Engineer: How does a small helical binder grip a site made mostly of loops, where exposed backbone and charged side chains lie among hydrophobic patches? The target is an NlpC/P60 domain-containing protein from Pseudomonadota.

Target sequence: MDQRAAVVLEALSFEGTAYHHMGRLKIKRGADGAVLDRGGVDCAQLPFLVYYNAGLIPFIPLEYYPEEWFVHRSEERFLATIEAYAHQVEEPKPGDLAIWKFGRCFSHSAIVIDPAWPAIIHSVRSAGCVLRDSGLGGHHADKPRRFYSLW

Starting binder: LELLDELEERFREIDPEIFRMFLRFKARAEREGRISEKDFAEFMNASQQYAQENNLVGFDWDLFDQIEEAVERQ

Here is the predicted structure of the unmutated complex.
Amino acid sequence: MDQRAAVVLEALSFEGTAYHHMGRLKIKRGADGAVLDRGGVDCAQLPFLVYYNAGLIPFIPLEYYPEEWFVHRSEERFLATIEAYAHQVEEPKPGDLAIWKFGRCFSHSAIVIDPAWPAIIHSVRSAGCVLRDSGLGGHHADKPRRFYSLW
Amino acid sequence: LELLDELEERFREIDPEIFRMFLRFKARAEREGRISEKDFAEFMNASQQYAQENNLVGFDWDLFDQIEEAVERQ
């Protein structure tokens, strides 16, 4: 299985995981598919977990950040961490990372999935969970956006 | 710091290893006289990682949310 496909499959396996600030706990299901624990991930932690679980980046220690840090803070901590492992691209492919500037800093992310951009998967506070979505809709439509690739 | 005393028994009910992690976190907070953002993040990270690796059911986010609220109000 190529690495892009592995990333997409891992990302999709998070579907339905609950949204929780600073969460890094994936949804747990029983053998029959029943949800045993919804877990919790936020929009920033989801891609780090996906890439880590796919074997592409090391475990990145959790650092504290308040809810809505992007409203009051302009420091690009999230972006700096991403740039340590990935490089900006103009045209995304499945498995690549999309990020948006919500407020004063880049603070929201999604993984591009099949068949192509704008199909994404991300964790959204208003939806309460990880879900498949469009990168061009809703709150994303007029926000500054970048794409990053590990490849 | 009285919040950490109030939450202690609830953390004991989750899992013995998470409880040990909580006690180390609490001890640090007591020594420093406040809840460190860094120590809280380390506690959250370790407890979530343990829960994931051991397929723990019943991870209680409410406990962690209460601590986070206290950190934000310091």
């Amino acid at each position: 299985m190529d690495q892009r496909a592995a990333v997409v499959l891992e990302a999709l396996s998070f579907e339905g995981t609950a949204y929780h600030h600073m969460g890094r706990l994936k949804i747990k299901r029983g053998a029959d598919g029943a949800v045993l624990d919804r877990g919790g991930v936020d929009c920033a932690q989801l891609p780090f977990l996906v890439y880590y679980n796919a074997g592409l980046i090391p475990f990145i220690p959790l650092e504290y950040y308040p809810e809505e840090w992007f409203v009051h803070r302009s420091e690009e901590r999230f972006l700096a961490t991403i740039e340590a492992y990935a490089h900006q691209v103009e045209e995304p492919k499945p498995g690549d990372l999309a990020i948006w500037k919500f407020g004063r800093c880049f603070s929201h992310s999604a993984i591009v999935i099949d068949p192509a951009w704008p199909a994404i998967i991300h964790s959204v506070r208003s939806a309460g969970c990880v879900l498949r979505d469009s990168g061009l809709g809703g709150h994303h439509a007029d926000k500054p956006r970048r794409f990053y690739s590990l490849w | 710091l009285e919040l950490l005393d109030e939450l202690e028994e609830r953390f004991r009910e989750i899992d013995p290893e998470i409880f040990r992690m909580f006690l180390r976190f609490k001890a640090r907070a007591e020594r420093e006289g406040r809840i460190s953002e860094k120590d809280f993040a380390e506690f959250m990270n370790a407890s979530q990682q343990y829960a994931q690796e051991n397929n723990l059911v019943g991870f209680d986010w409410d406990l962690f949310d209460q601590i986070e609220e206290a950190v934000e109000r310091q």

Analyst: It has to cover the greasy patches while finding partners for the polar groups it buries. All structures and binding effects here come from computer modelling, not measurement.

Engineer: The first round is Q49E. In the binder's third helix, Q49 rests against target F59. What does a charge do there?

Analyst: It is predicted to be neutral. Glutamate only grazes F59, while binder N55 picks up target K28. The original contact probably contributes little, and the starting design remains the current lead.

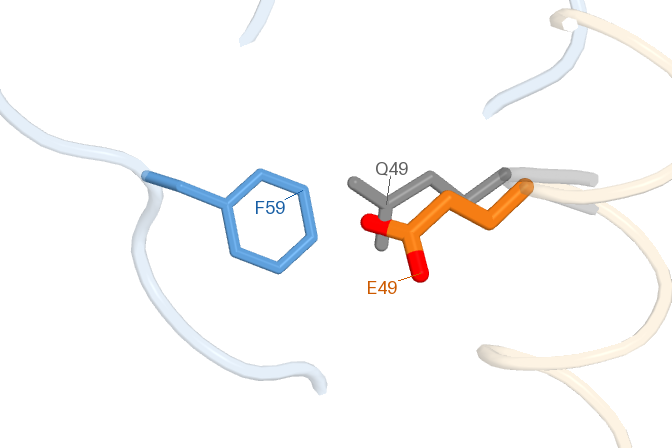
Q49E beside target F59, with the old side chain gray, the new one orange and target residues blue. Dashes in these pictures mark polar contacts in a single prediction; some don't hold up in repeat predictions, and the text doesn't count them.

Engineer: What about Q48T? Binder Q48 lies against target G23 and R24 and hydrogen-bonds to the backbone of M22 and R24.

Analyst: Expected affinity hardly moves, so Q48 stays. Threonine loses those bonds and just brushes target R24 and L25. A new bond from binder D65 to target H20 may compensate.

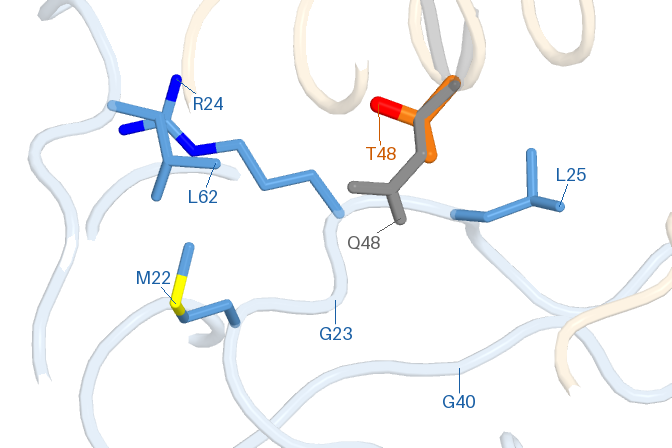
Q48T with target M22, G23, R24, L25, G40 and L62.

Engineer: E37K+E68K reverses two charges. Binder E37 leans on target Y64, and E68, in the fourth helix, bonds to target H21 near the like-charged E67.

Analyst: The pair is expected to enhance affinity and becomes the current lead. K37 still meets Y64, while K68 keeps the H21 bond and forms a salt bridge with E67. Relieving that repulsion is a plausible reason, though neither mutation is tested alone.

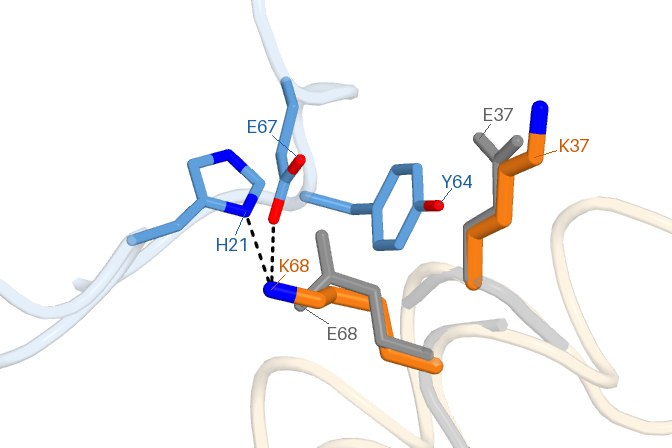
E37K+E68K with target H21, Y64 and E67.

Engineer: And W61F? Binder W61 nestles among target H20, G23, L25, G39 and G40, hydrogen-bonding to the G39 backbone.

Analyst: The calculation is indifferent, and W61 stays. Phenylalanine covers the same residues without that bond, and binder F59 loses its backbone bond to target D37. Aromatic packing seems sufficient in this background.

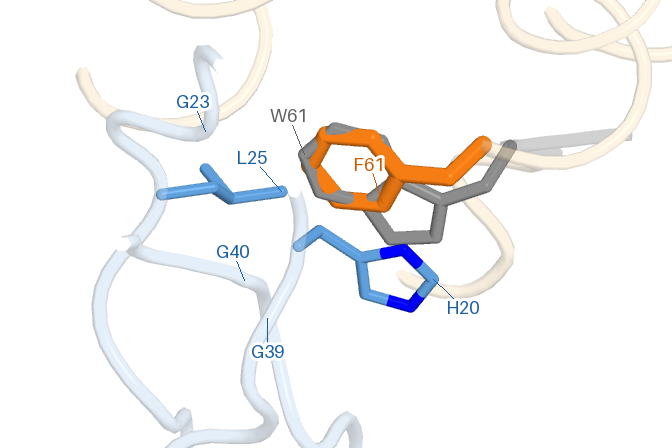
W61F with target H20, G23, L25, G39 and G40.

Engineer: Suppose it comes within Q48L+W61F+K68E+E72R. Besides the W61 site, that involves Q48's backbone bonds, K68's salt bridge and binder E72's hydrogen bond to target Y64.

Analyst: The combination is disfavored by the calculation and dropped. No reliable binding arrangement emerges, so contacts cannot explain it. Giving up several polar interactions together may be too much.

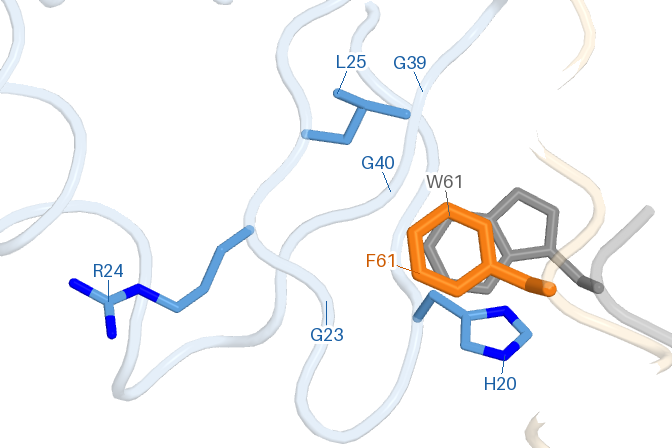
W61F with target H20, G23, R24, L25, G39 and G40.

Engineer: Next is N45L+A51N+Q52F+K68Y. Binder N45 bonds to target R24 and touches target F59 and L62. A51 and Q52 lie on target L25, Q52 bonds to the K26 backbone, and K68 pairs with target E67.

Analyst: This is predicted to be strongly deleterious, and the current lead stands. The model cannot place the binder with confidence. Leucine and phenylalanine lack the old side chains' hydrogen-bonding groups, but no single mutation can be blamed.

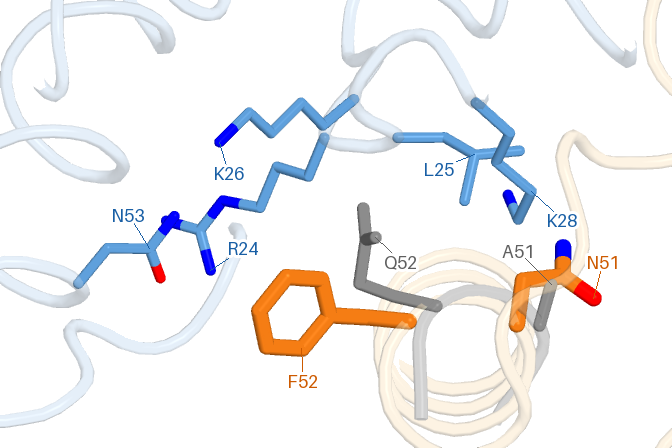
Q52F and A51N laid onto the earlier design's pose, with target R24, L25, K26, K28 and N53.

Engineer: How does W61K fare, with lysine replacing the ring that sits by the target's glycines?

Analyst: The modelled interaction gets weaker, so W61 is retained. Lysine reaches only target H20, and binder A51 and Q52 slip off target L25. A flexible, charged chain probably cannot cover exposed backbone as a flat ring does.

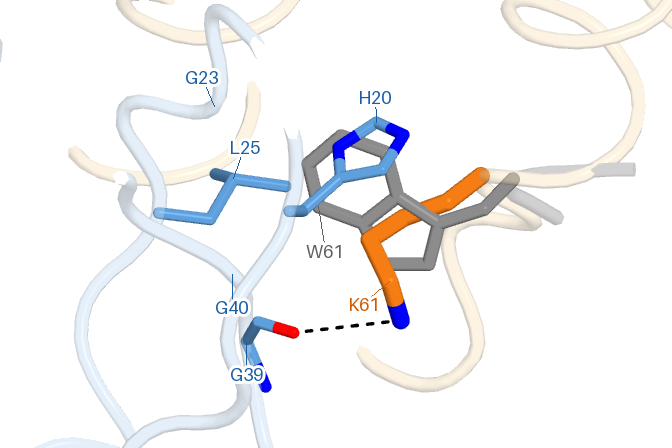
W61K with target H20, G23, L25, G39 and G40.

Engineer: Then A41M+E72R. Binder A41 sits against target E63 and Y64, and E72 both touches and bonds to Y64.

Analyst: It is expected to reduce affinity sharply and is discarded. With no trustworthy placement, the cause is uncertain. Methionine might crowd a tight spot, or arginine might be a poor partner for the tyrosine hydroxyl.

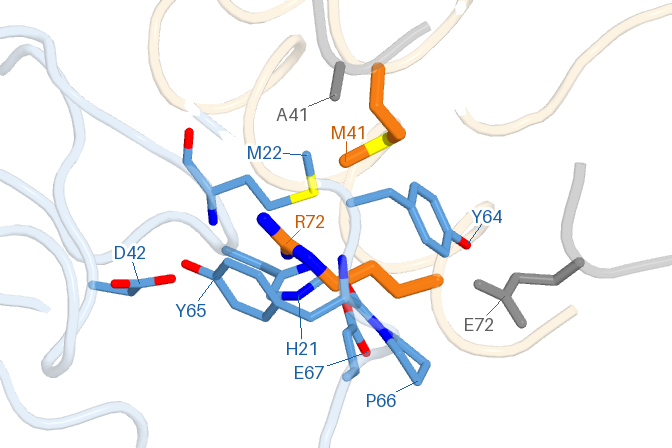
A41M+E72R laid onto the earlier design's pose, with target H21, M22, D42, Y64, Y65, P66 and E67.

Engineer: What about N45Y, where the binder's asparagine bonds to target R24 and touches target F59 and L62?

Analyst: The modelled interaction gets stronger, making this the current lead. Tyrosine spreads across target R24, F59, P61 and L62, and hydrogen-bonds to target Q45 and the L62 backbone. It appears to fill a partly hydrophobic hollow while satisfying its polar rim, outweighing the lost R24 bond.

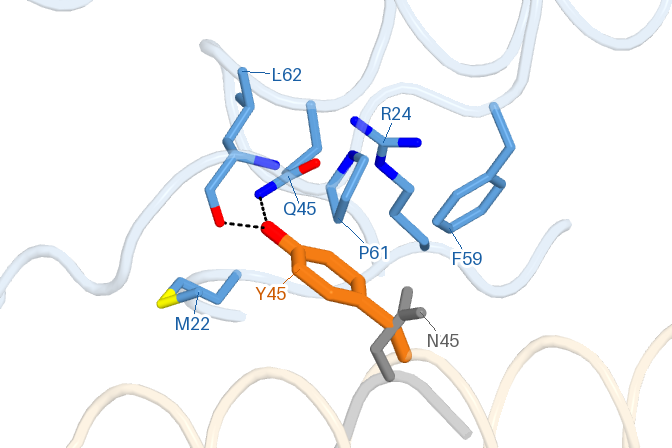
N45Y with target M22, R24, Q45, F59, P61 and L62.

Engineer: Now A41T+Q49P+Q52L+F59K. Binder A41 and Q49 only skim the target here. Q52 bonds to the target's K26 backbone, and the binder's loop residue F59 covers target L25, its backbone bonding to target D37.

Analyst: The set is heavily disfavored by the calculation and is not kept. It yields no dependable complex. Proline could disrupt the third helix, and lysine suits a leucine patch poorly, but these are inferences from general chemistry.

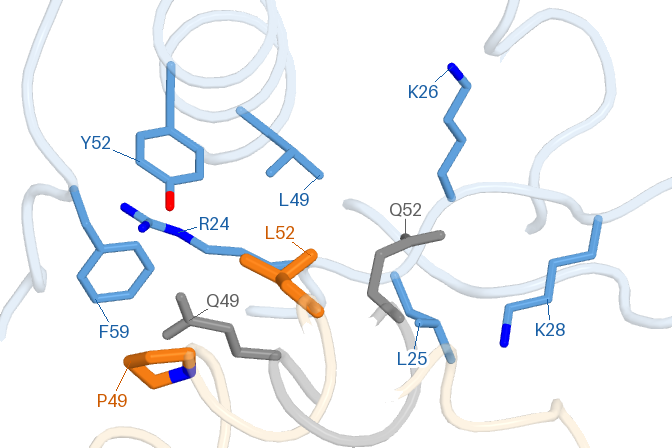
Q52L and Q49P with target R24, L25, K26, K28, L49, Y52 and F59.

Engineer: Consider Y45F+Q52R+V71I+E72Y. Binder Y45 bonds to target Q45 and L62, Q52 to target K26, and E72 to target Y64, which V71 grazes.

Analyst: The modelled interaction gets much weaker, so the current lead holds. F45 touches only target M22 and L62, and R52 shifts to target F59 and the R24 backbone. I71 has no lasting contact, and Y72 scarcely meets target Y64 and P66. The lost hydrogen bonds may matter, but their effects cannot be separated.

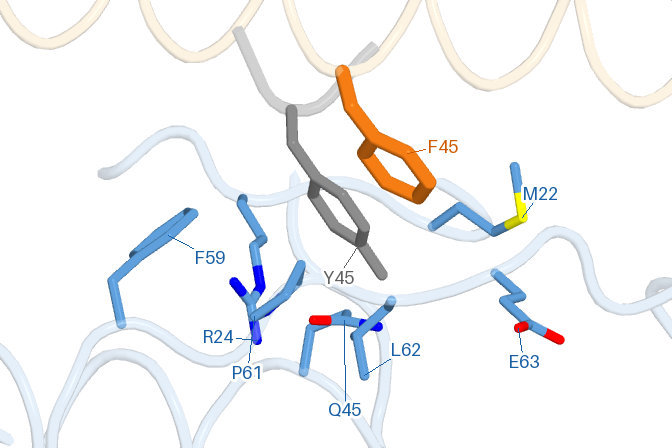
Y45F with target M22, R24, Q45, F59, P61, L62 and E63.

Engineer: And E2R+Q49R+N55G+K68Q? Binder E2 has no stable target contact, Q49 skims target Y52 and F59, and N55 brushes target K28. K68 engages target H21 and E67.

Analyst: Together they are predicted to be beneficial, and all are carried forward. R49 bonds to target Y52 and lies on F59, while Q68 moves to target Y64. R2 stays clear of the target, and G55 still just brushes K28. Arginine's reach at 49 may help, though it is not isolated, and the salt bridge appears dispensable.

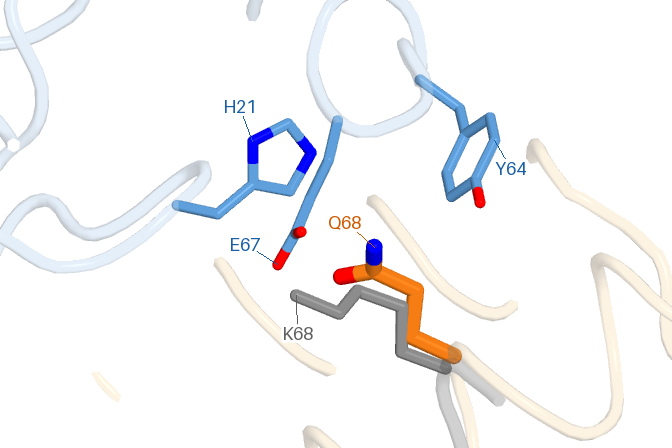
K68Q with target H21, Y64 and E67.

Engineer: Next comes G55D+E72I, changing the binder's loop glycine near target K28 and the glutamate bonded to target Y64.

Analyst: A large drop in affinity is predicted, and both are left behind. D55 gains packing and a backbone bond with K28, but I72 loses the Y64 bond and most of that contact. That loss may dominate, or the loop may need glycine's flexibility.

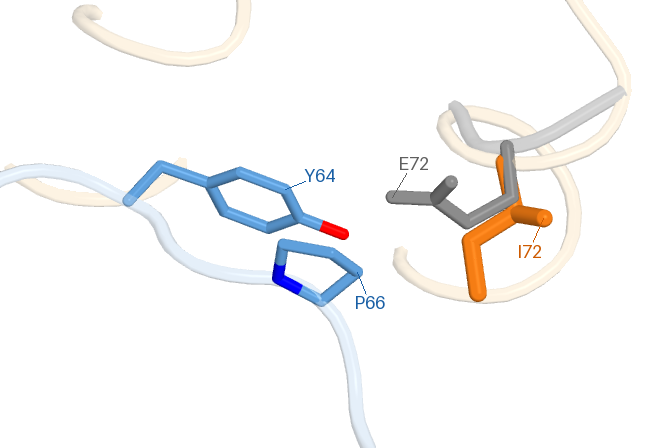
E72I with target Y64 and P66.

Engineer: What does W61F do in the current lead, where tryptophan still bonds to the target's G39 backbone?

Analyst: This time it is expected to reduce affinity, so W61 remains. Phenylalanine again keeps the packing without the bond, but binder Y45 also loses target M22, R24 and Q45. Tryptophan may help position the binder for that tyrosine, which was absent when this mutation looked neutral.

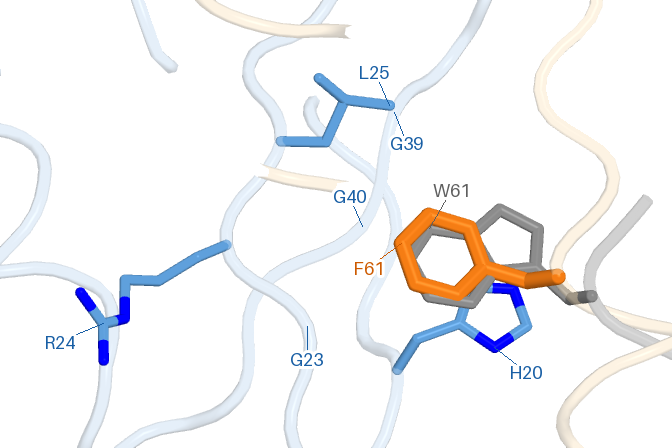
W61F with target H20, G23, R24, L25, G39 and G40.

Engineer: And Y45Q? The binder's tyrosine spans target M22, R24, Q45, F59, P61 and L62.

Analyst: It is predicted to be deleterious, and Y45 stays. Glutamine keeps the bond to the L62 backbone but packs only against P61. As with asparagine, a polar group without a ring seems to leave the hollow underfilled.

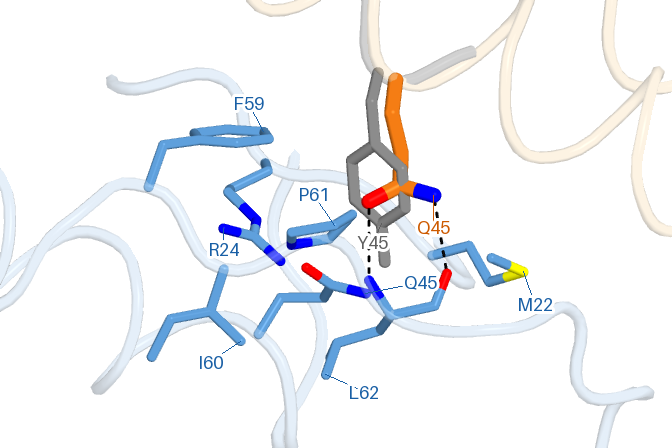
Y45Q with target M22, R24, Q45, F59, I60, P61 and L62.

Engineer: What about E53K? Binder E53 only grazes target Y52.

Analyst: The modelled interaction is essentially unchanged, and E53 is kept. Lysine makes no persistent contact, suggesting that charge matters little at this edge.

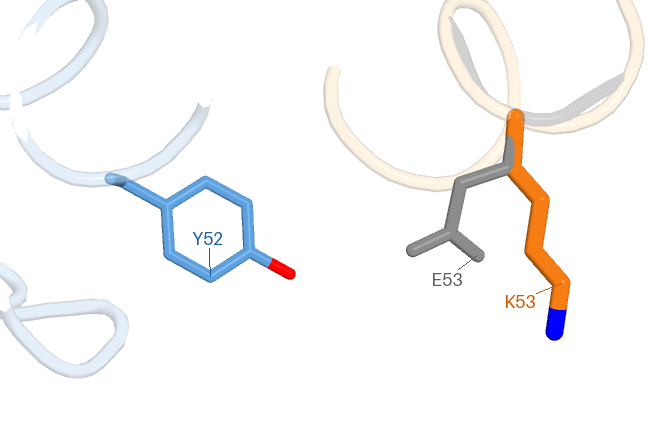
E53K with target Y52.

Engineer: V71W puts a large ring where the binder's valine lightly touches target Y64.

Analyst: That is strongly disfavored by the calculation and is not adopted. Tryptophan does pack against Y64, but binder E72 stops doing so. The bulk may disturb the fourth helix's fit, though the contacts hardly explain so large a penalty.

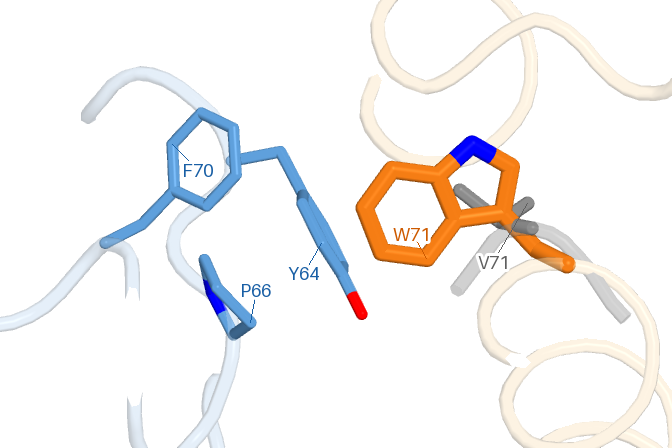
V71W with target Y64, P66 and F70.

Engineer: And L3I, in the binder's first helix, where leucine makes no regular contact with the target?

Analyst: It is expected to enhance affinity and becomes the current lead. Isoleucine also stays off the target, so the contacts offer no explanation. An effect on the binder's own packing is possible.

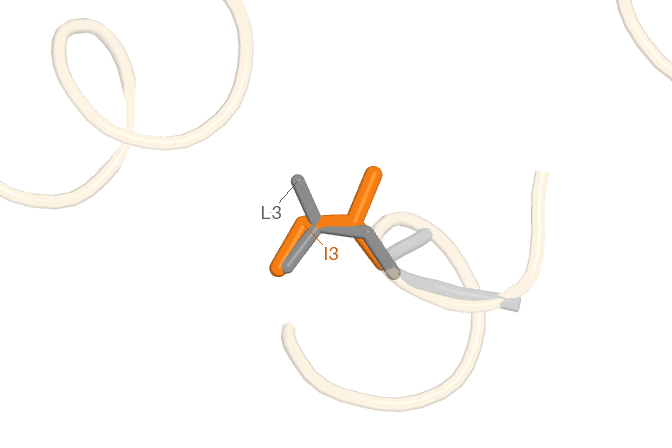
L3I, with no target residue close enough to be drawn.

Engineer: Which design comes out best overall?

Analyst: That one, which carries E2R+L3I+E37K+N45Y+Q49R+N55G+E68Q relative to the start. It is predicted to bind far more strongly, with a confidently modelled interface.

Final binder: LRILDELEERFREIDPEIFRMFLRFKARAEREGRISKKDFAEFMYASQRYAQENGLVGFDWDLFDQIQEAVERQ

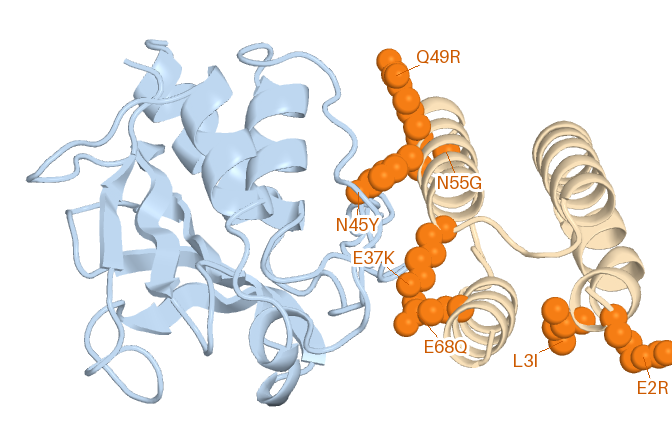
The whole final complex, with the target pale blue, the binder pale orange and side chains that differ from the start as orange spheres.

Engineer: So what does this target want from a binder?

Analyst: The predictions favor two aromatic anchors that also hydrogen-bond: tyrosine at binder position 45, between target R24, Q45, F59, P61 and L62, and tryptophan at 61, over the target's glycines and L25. Around them, binder Q48, Q52, G58 and F59 bond to the target's loops, although 48 tolerates threonine.

With less certainty, because they change only in combinations, the predictions favor arginine at 49, an uncharged or positive residue at 68 near target E67, and keeping Q52 and E72, the latter bonded to target Y64. They argue against lysine at 61, ringless amides at 45 and tryptophan at 71, and suggest caution with bulk at 41 or proline in the third helix.